# Design notebook: a three-helix minibinder on a mosquito globin

## The starting design and how it sits

The target is a globin domain-containing protein from Culicidae, the mosquito family. Globins are compact, mostly helical proteins that typically hold a heme group.

Target sequence: MDESGLTGKQKITLLSAWGLLKQESSLHGRNMMFLLFREHPRYLPYFDFSSDSTNSNLADNKSFHLHAVNVMGAIGTLIECGLNDPEVFRKKLFHLVEVHKARGVTPLDVQLFSEIITDYLVEVLGRQAANSLADALGKLFDQFAEAFAYQD

The binder is a 69-residue minibinder with three helices joined by loops.

Starting design: MSEEEREALAEALFEDARRDLLKLWSEFEGEPEDASDDELVEFIRSADGAEEYLGGRFGDFIERVEERR

Predicted structure:
Amino acid sequence: MDESGLTGKQKITLLSAWGLLKQESSLHGRNMMFLLFREHPRYLPYFDFSSDSTNSNLADNKSFHLHAVNVMGAIGTLIECGLNDPEVFRKKLFHLVEVHKARGVTPLDVQLFSEIITDYLVEVLGRQAANSLADALGKLFDQFAEAFAYQD
Amino acid sequence: MSEEEREALAEALFEDARRDLLKLWSEFEGEPEDASDDELVEFIRSADGAEEYLGGRFGDFIERVEERR
């Protein structure tokens, strides 16, 4: 077990599943964000998608699409860095904390998003497959939430 | 990790970002997935804030394109 807290099996399982999802990063990232906003509308103002003032529909908003693929890429990076390079993992994690703290995001918000991801995985992969991933994702997001304390 | 391994990871992350950008650019422009790296940089920059979200993934992409220039 390394700094990610994941077993070797969990790492392989998570990497394989995430690799499949990333073949459609915009679709999955947008669906995760839509689920977040549906379940917790208070998070929509955290993002300024109104910079494209000609389009109020998120489905057609370029900034929303770019953010959605970036969410998928960021999670994939954390998974790969956790597998391959603990120092890079820590650096990426602390940078994520820095930008989210600046927007008023708390550790509880991070853990809530982890639950949204798990719910989405159930929808896409089915309960059985999603459960095998949920513990691994939870550990990864616990590391993210815990990193907020190290910067105080 | 060796310097060679760190460079290989950076290249992999660049190509991962590039693949996402090509798909998205193609969808928005109605074109094949064949944008130049400069076109992808402009695509990111046309969406305020995109280059700095979630650890600067697209900012890193822009830097690497500019270094190769």

Every structure and every binding outcome described here comes from computation; nothing has been measured at the bench.

Helix 1 of the binder supplies much of the contact. Near its start, binder R6 forms a salt bridge with target D85, and M1 rests against target N84 and D85. Further along, L13 meets target T77, D16 pairs with target K22, and D20 hydrogen-bonds to target S25. L24 and F28 then cover a patch that includes target H65, L66, V69 and K62. Binder K23 hydrogen-bonds to the backbone of target Q23.

Helix 2 places F43 against target K62 and L66. The loop after it brings Y53 to target H67 and N70. In helix 3, R57 hydrogen-bonds to the backbone of target V69 but lies close to target K22, another positive charge. Its neighbor F58 sits against target L66, V69 and N70, and D60 forms a salt bridge with target K92.

## Helix 1 and the loop before helix 3

The first design carries two substitutions, K to M at position 23 in helix 1 and E to Q at position 52 in the loop. It ranks better than the starting design and becomes the baseline. Binder K23 gives up its hydrogen bond to the backbone of target Q23, and M23 makes only light contact with target Q23, S25 and S26. E52 had no lasting contact with the target; Q52 now lightly touches target D48 and R103. One plausible reason is that glutamine removes a negative charge near the acidic D48, but the two substitutions came together, so neither can be credited alone.

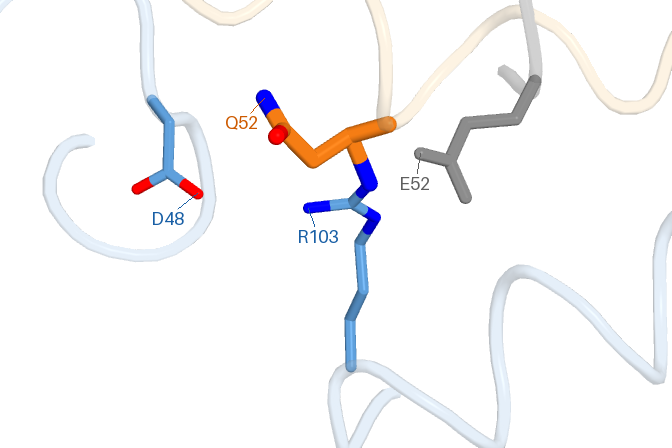
E to Q at position 52, with the old side chain in gray, the new one in orange and target residues D48 and R103 in blue; the old binder is laid onto the new pose. Each close-up shows one of several predicted models, with close polar atoms joined by dashes; the text counts only contacts that most of the models share.

## The start of helix 3 and its neighboring loop

The next design changes R to Q at position 57, near the start of helix 3. Predicted affinity is essentially unchanged, and the baseline stays as it was. Q57 keeps the side-chain hydrogen bond to the backbone of target V69 and the contact with target G73, but loses the contact with N70. Nearby, the salt bridge to target K22 passes from binder D16 to binder D20. Taking the positive charge away from K22 might be expected to help, but any benefit may be offset by the smaller contact surface.

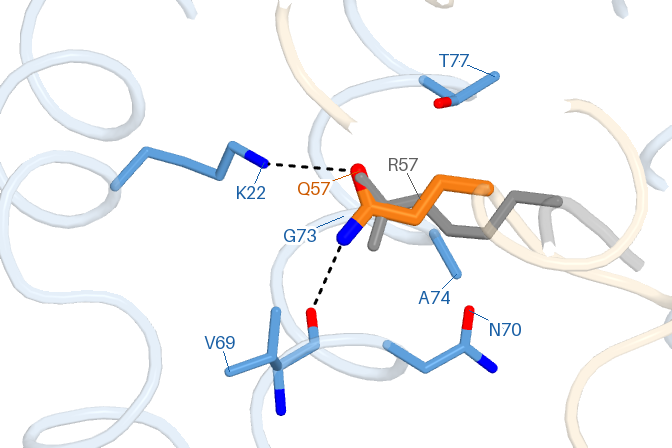
R to Q at position 57, shown with target residues K22, V69, N70, G73, A74 and T77.

One position earlier, in the loop, G becomes Q at position 56. This design is predicted to be far worse than the baseline, which is retained. In the baseline, the backbone of G56 hydrogen-bonds to target H95. With Q56, the prediction no longer settles on a reliable placement for the binder, so there are no new contacts to interpret. Glycine has no side chain, and the likeliest inference is that this close spot has little room for one as long as glutamine's.

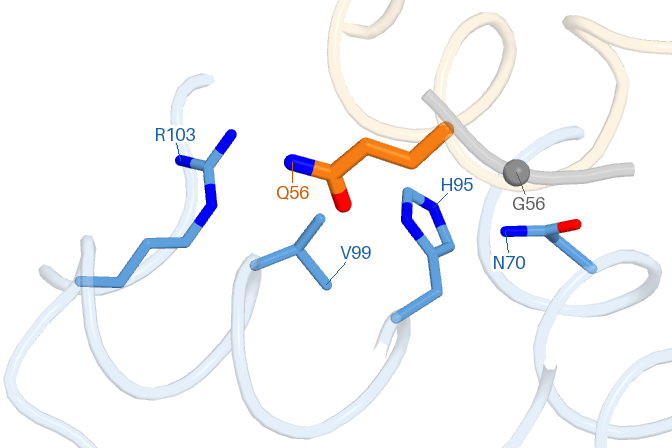
G to Q at position 56, with the variant laid onto the earlier design's pose, near target residues N70, H95, V99 and R103.

The following design places H instead of G at position 49, also in the loop. It ranks level with the baseline, which does not change. G49 only grazed target D48, whereas H49 hydrogen-bonds to that residue and rests against it. Binder D20 also gains a salt bridge with target K22, while F43 loses its contact with target L66. The new polar contact may simply be balanced by the apolar contact lost elsewhere.

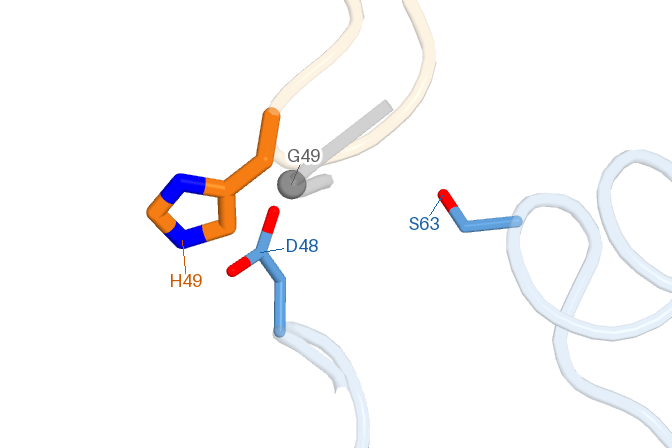
G to H at position 49, shown with target residues D48 and S63.

At position 58 in helix 3, F is replaced by W. The substitution is predicted to destabilize the complex, and the baseline stands. W58 still touches target L66, V69 and N70, and even adds a hydrogen bond to the backbone of L66. Away from the site, binder E27 loses its hydrogen bond to target H65. The local contacts look richer, so they do not explain the result; the larger tryptophan may fit less comfortably in a space that phenylalanine already fills.

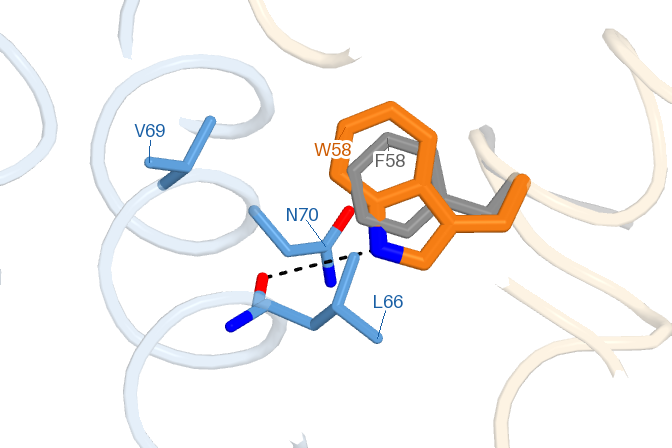
F to W at position 58, shown with target residues L66, V69 and N70.

## The middle of helix 1 and the loop aromatic

Attention moves to helix 1, where L becomes T at position 13. This design is expected to be a weaker binder than the baseline, which remains in place. L13 sat against target T77, while T13 has no lasting contact. Several hydrogen bonds appear elsewhere: binder Q52 and Y53 both reach target S63, and R57 reaches target N70, although R57 loses its contact with G73. These gains evidently do not compensate in the prediction, perhaps because threonine is smaller and less greasy than leucine.

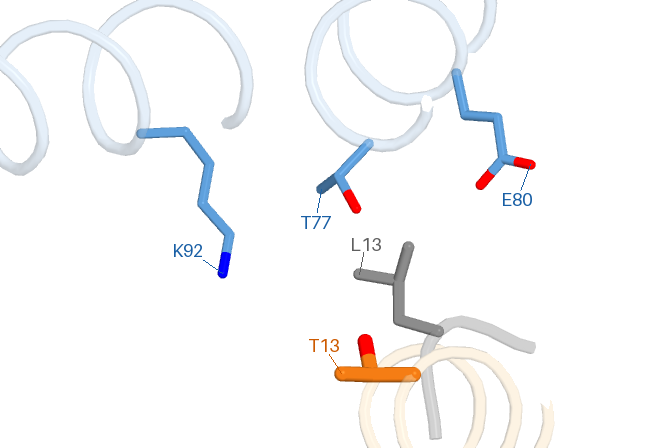
L to T at position 13, shown with target residues T77, E80 and K92.

In the loop, Y is changed to F at position 53. The new design ranks better and replaces the baseline. Y53 rested mainly on target H67; F53 spreads over target S63, L66 and H67. The neighboring binder Q52 also becomes busier, with side-chain hydrogen bonds to target H67 and to the backbone of target Y46, and contact with target F47. Losing the polar hydroxyl while keeping the aromatic ring probably suits a surface that includes the apolar L66.

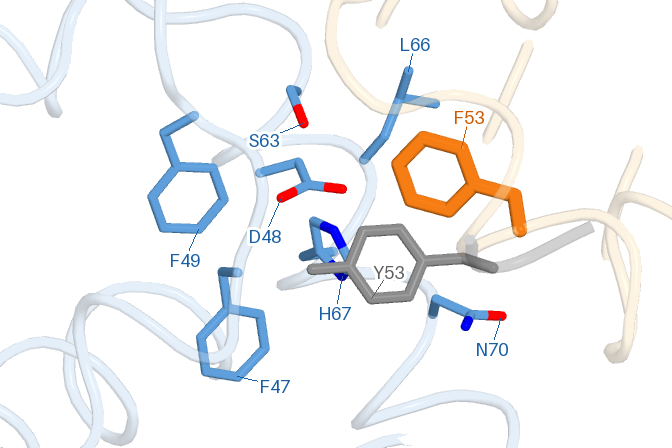
Y to F at position 53, shown with target residues F47, D48, F49, S63, L66, H67 and N70.

Two substitutions come next, E to Y at position 27 in helix 1 and F to A at position 58 in helix 3. The design falls far behind the baseline, which is unchanged. E27 had only light contact with target H65, while F58 covered target L66, V69 and N70. With both altered, no dependable binding pose is predicted. Alanine removes the whole aromatic ring from position 58, a likely source of trouble, but the pair was not separated and the tyrosine at position 27 may share the blame.

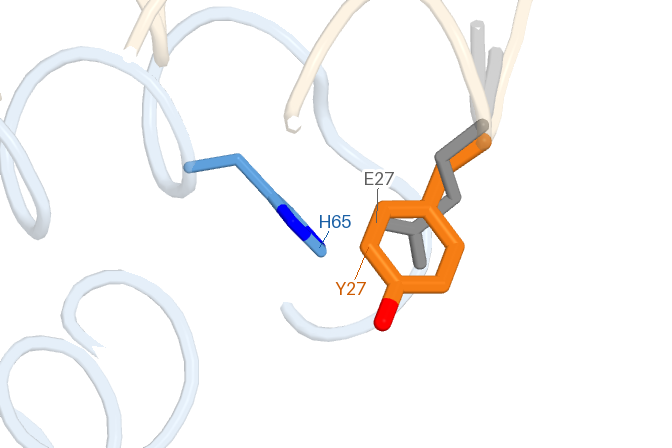
E to Y at position 27, with the variant laid onto the earlier design's pose, near target residue H65.

## Acids on helix 1 and the loop from 48 to 52

Another paired design changes D to N at position 16 in helix 1 and D to E at position 48 in the loop. Predicted affinity falls, and the baseline is kept. N16 loses the salt bridge that binder D16 made with target K22, as expected when a charged acid becomes a neutral amide. Binder E48 keeps its backbone hydrogen bond to target S63, and its longer side chain reaches target S50. The lost charge pair is a reasonable suspect, but the two effects cannot be told apart.

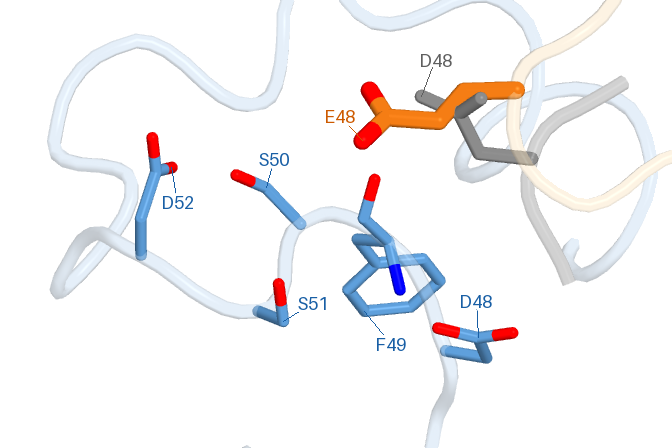
D to E at position 48 of the binder, shown with target residues D48, F49, S50, S51 and D52.

At position 52, Q is exchanged for S. This design ranks worse than the baseline, which carries on. Binder Q52 touched target F47, D48, H67 and R103, with side-chain hydrogen bonds to H67 and to the backbone of Y46 and D48. Of all these, S52 retains only the hydrogen bond to H67. Serine is polar too, but its shorter side chain probably cannot cover the same ground.

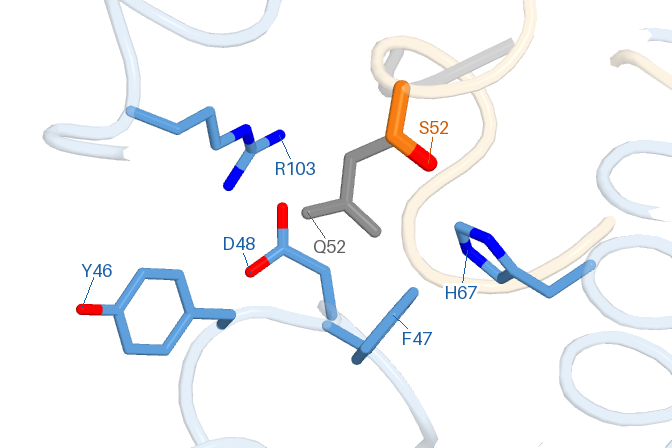
Q to S at position 52, shown with target residues Y46, F47, D48, H67 and R103.

## Position 57 and the loop that supports it

Position 57 in helix 3 is tested again, this time with R changed to Y. The substitution is predicted to stabilize the complex, and this design is the new baseline. R57 held a hydrogen bond to the backbone of target V69 but sat near the like-charged K22. Y57 gives up the V69 bond, hydrogen-bonds to K22 instead, and stays against target N70 and G73. Elsewhere, binder L13 reaches target E80, E29 forms a salt bridge with target K62, and F53 meets target N70; binder D20 loses its hydrogen bond to target S25. The earlier glutamine also removed the positive charge without any gain, so the aromatic ring together with the K22 hydrogen bond is the more likely benefit.

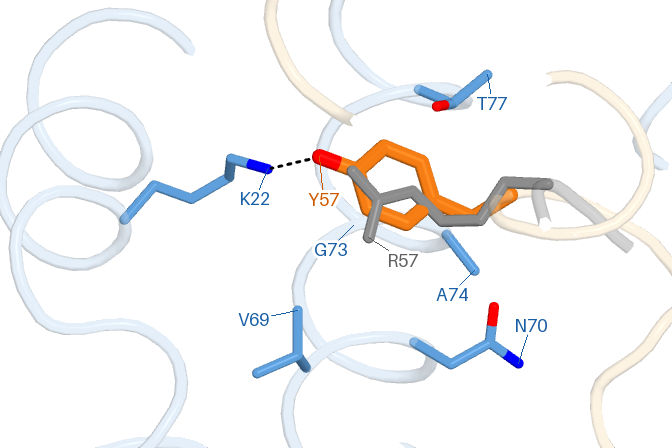
R to Y at position 57, shown with target residues K22, V69, N70, G73, A74 and T77.

The next design pairs A to E at position 47 in the loop with Y to M at position 57. It ranks far worse, leaving the baseline untouched. On its own terms E47 looks productive, with a salt bridge to target K62 and contact with S63 and L66. M57, however, lacks the hydrogen bond to target K22 and the contact with N70, though it touches V69 and G73. Binder Q52 also loses its hydrogen bonds to the backbone of target Y46 and D48. Losing tyrosine's polar group may contribute, but the size of the drop cannot be assigned to either substitution.

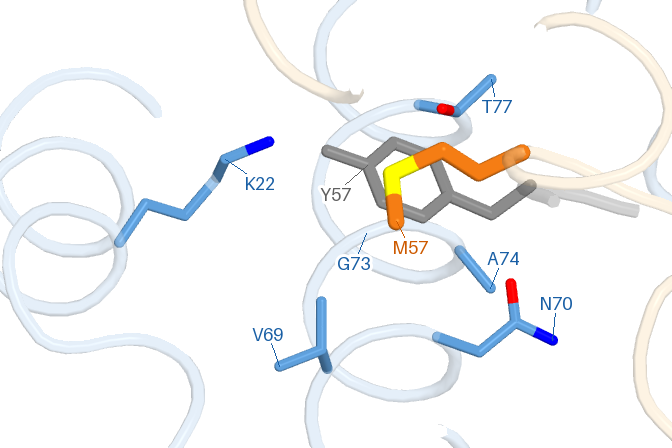
Y to M at position 57, shown with target residues K22, V69, N70, G73, A74 and T77.

A single substitution, Y to L at position 57, follows. The design is expected to be a weaker binder, and the baseline holds. L57 touches only target G73, so the hydrogen bond to K22 and the contact with N70 are both gone. Binder Q52 gains a hydrogen bond to target H67, but L13 loses its contact with T77. Here the change at position 57 stands alone, and it suggests that a greasy side chain without tyrosine's ring and hydroxyl is a poorer match.

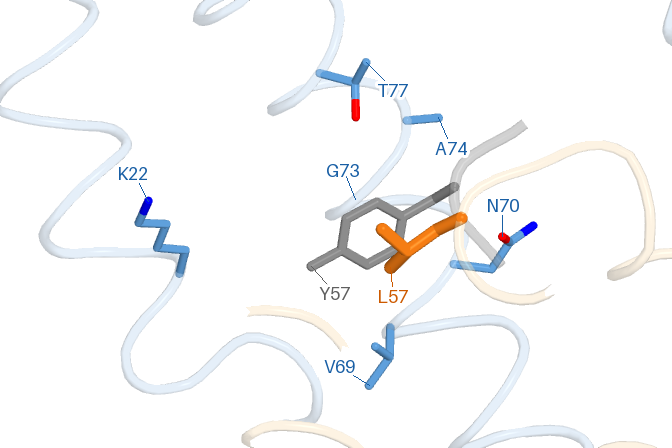
Y to L at position 57, shown with target residues K22, V69, N70, G73, A74 and T77.

## The helix 1 core and its flanking aromatics

Two tyrosines enter together, L to Y at position 13 in helix 1 and F to Y at position 43 in helix 2. The pair ranks worse than the baseline, which is not replaced. Y13 touches target T77 and E80 just as L13 did, and Y43 still rests on target K62 like F43. The contacts therefore offer no explanation. The added size and polarity may cost something that a list of contacts does not capture, and the two positions remain tangled.

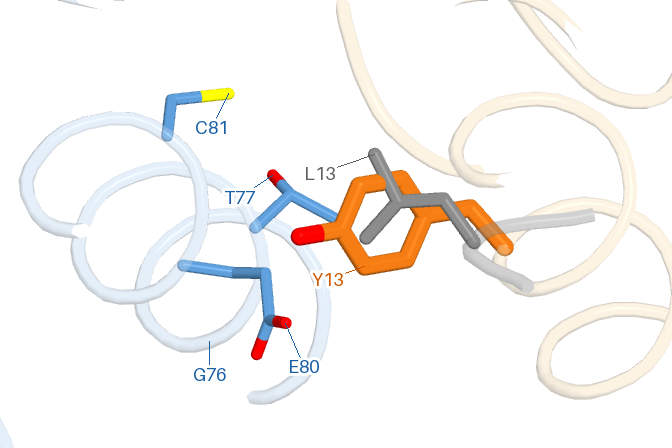
L to Y at position 13, shown with target residues G76, T77, E80 and C81.

The following design combines Q to E at position 52 in the loop with F to Y at position 58 in helix 3. It is predicted to destabilize the complex, so the baseline persists. E52 forms a salt bridge with target R103, but it also brings a negative charge close to target D48 and loses its hydrogen bonds to the backbone of Y46 and D48. Y58 keeps F58's contacts and adds a hydrogen bond to the backbone of target L66. Charge repulsion at D48 is a plausible cost, though the tyrosine could also contribute.

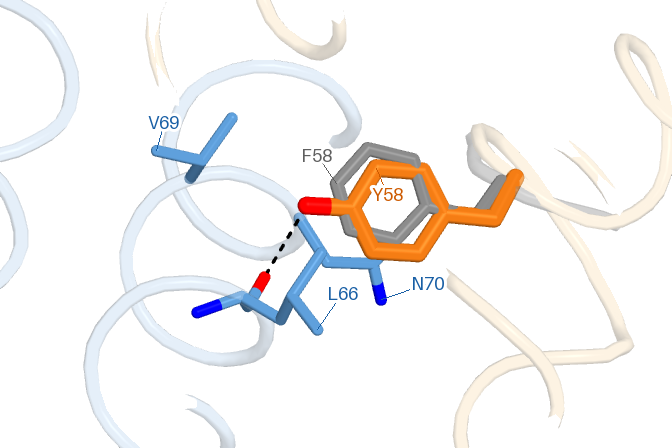
F to Y at position 58, shown with target residues L66, V69 and N70.

Back in helix 1, L becomes K at position 21. The predicted loss is large, and the baseline remains. L21 made only slight contact with target L66, but with K21 the model finds no trustworthy placement at all. A positive charge is probably unwelcome beside an apolar leucine, although the contacts in the baseline are too few to account for so large an effect.

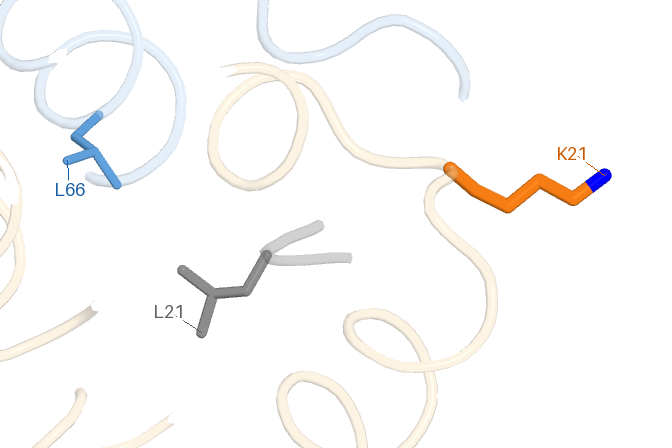
L to K at position 21, with the variant laid onto the earlier design's pose, near target residue L66.

Position 13 comes up once more, with L changed to F. This design, too, ranks far below the baseline, which is unaffected. L13 meets target T77 and E80, whereas the phenylalanine variant yields no pose firm enough to read contacts from. Phenylalanine is apolar like leucine, so greasiness alone does not satisfy this site; its bulkier ring may be the difficulty.

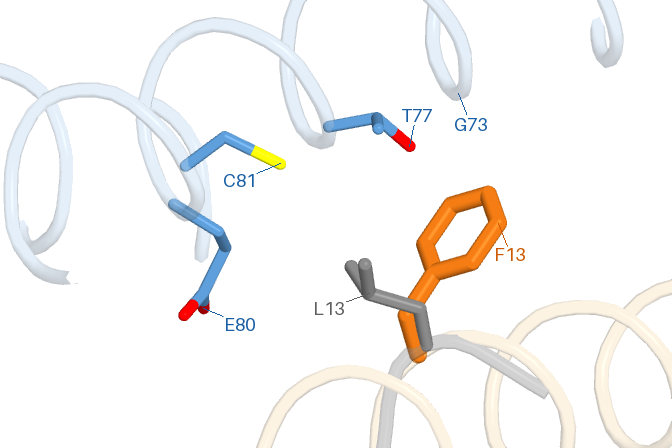
L to F at position 13, with the variant laid onto the earlier design's pose, near target residues G73, T77, E80 and C81.

Phenylalanine is then placed at position 21, replacing L. Predicted affinity falls, and the baseline is still the reference. F21 actually gains contact with target L66 and V69. Farther away, binder F28 loses target D60, and Q52 loses F47 and its hydrogen bond to the backbone of Y46. The bulkier ring may disturb the surrounding fit, but this is a tentative reading because contacts are both won and lost.

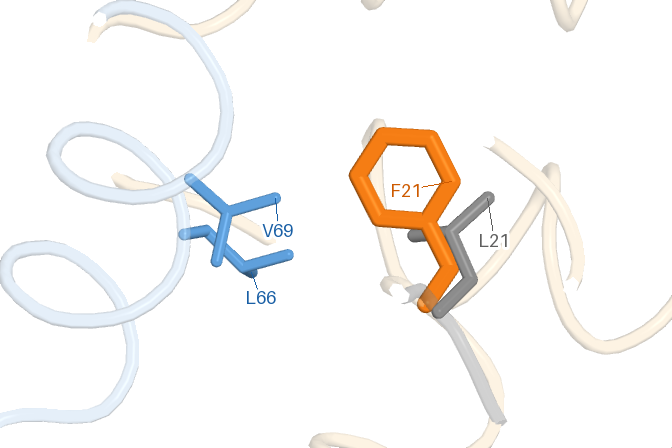
L to F at position 21, shown with target residues L66 and V69.

In the loop, D is replaced by F at position 48. The design ranks on par with the baseline and does not displace it. Binder D48 made a backbone hydrogen bond to target S63; F48 loses that bond but lies across target L66, H67 and N70. The backbone of binder A47 now makes a hydrogen bond to S63 instead. F28 and Q52 lose the same contacts as in the preceding design, yet the prediction barely moves, so those losses alone are not a sure sign of weaker binding. Here the new apolar contact may offset them.

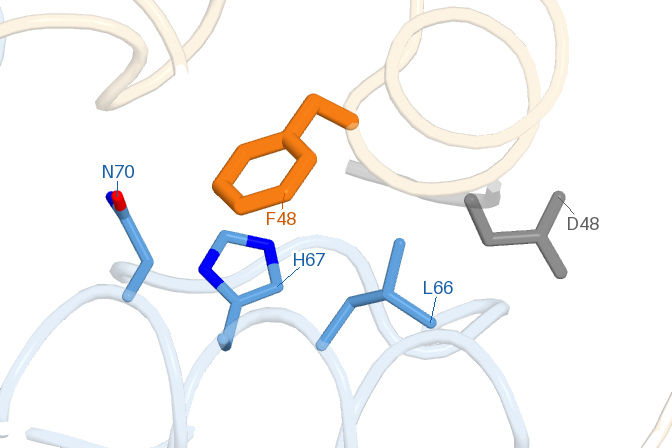
D to F at position 48 of the binder, shown with target residues L66, H67 and N70; the old binder is laid onto the new pose.

## The final design

The best design overall is the last baseline, which carries M23, Q52, F53 and Y57. It is predicted to be a far stronger binder than the starting design, and its modelled interface is confident.

Final design: MSEEEREALAEALFEDARRDLLMLWSEFEGEPEDASDDELVEFIRSADGAEQFLGGYFGDFIERVEERR

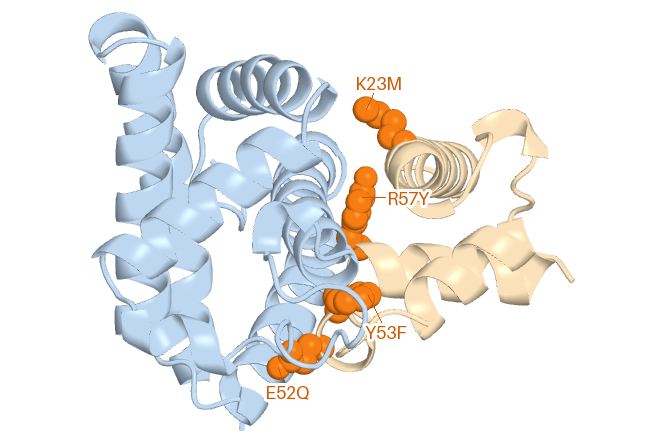
The whole final complex, with the target in pale blue, the binder in pale orange and the side chains that differ from the start as orange spheres.

## What this target wants from a binder

The predictions favor a greasy, closely fitted center surrounded by well-placed polar groups. In helix 1, leucine is the preferred residue at position 13, against target T77 and E80: threonine and phenylalanine both do worse, as does tyrosine in a paired design. Leucine is also favored at position 21, where lysine is strongly disfavored and phenylalanine is weaker.

Helix 3 contributes two aromatics. Phenylalanine at position 58 covers target L66, V69 and N70. Tryptophan ranks worse there, and the designs with alanine or tyrosine also fall behind, though each of those carried a second substitution. At position 57, tyrosine combines a ring with a hydrogen bond to target K22. Arginine and glutamine rank below it, as does leucine, and methionine does so in a paired design.

In the loop, phenylalanine at position 53 is favored over tyrosine beside target L66, H67 and N70. Position 52 wants a neutral side chain long enough to make hydrogen bonds around target Y46 and D48. Serine appears too short, and glutamate, seen only alongside other changes, puts a negative charge near D48. Glycine at position 56 is best left alone, since glutamine there is predicted to be very damaging. Positions 48 and 49 look more tolerant, as phenylalanine and histidine respectively leave the prediction about where it was.

Acids near target K22, K62 and K92 make sensible charge pairs, although the evidence for any single one is thin. The broader lesson is that added contacts are not enough: several designs gain a hydrogen bond or a larger surface and still rank worse. For this target, the predictions favor side chains that match the site in size and charge over those that merely reach more of it.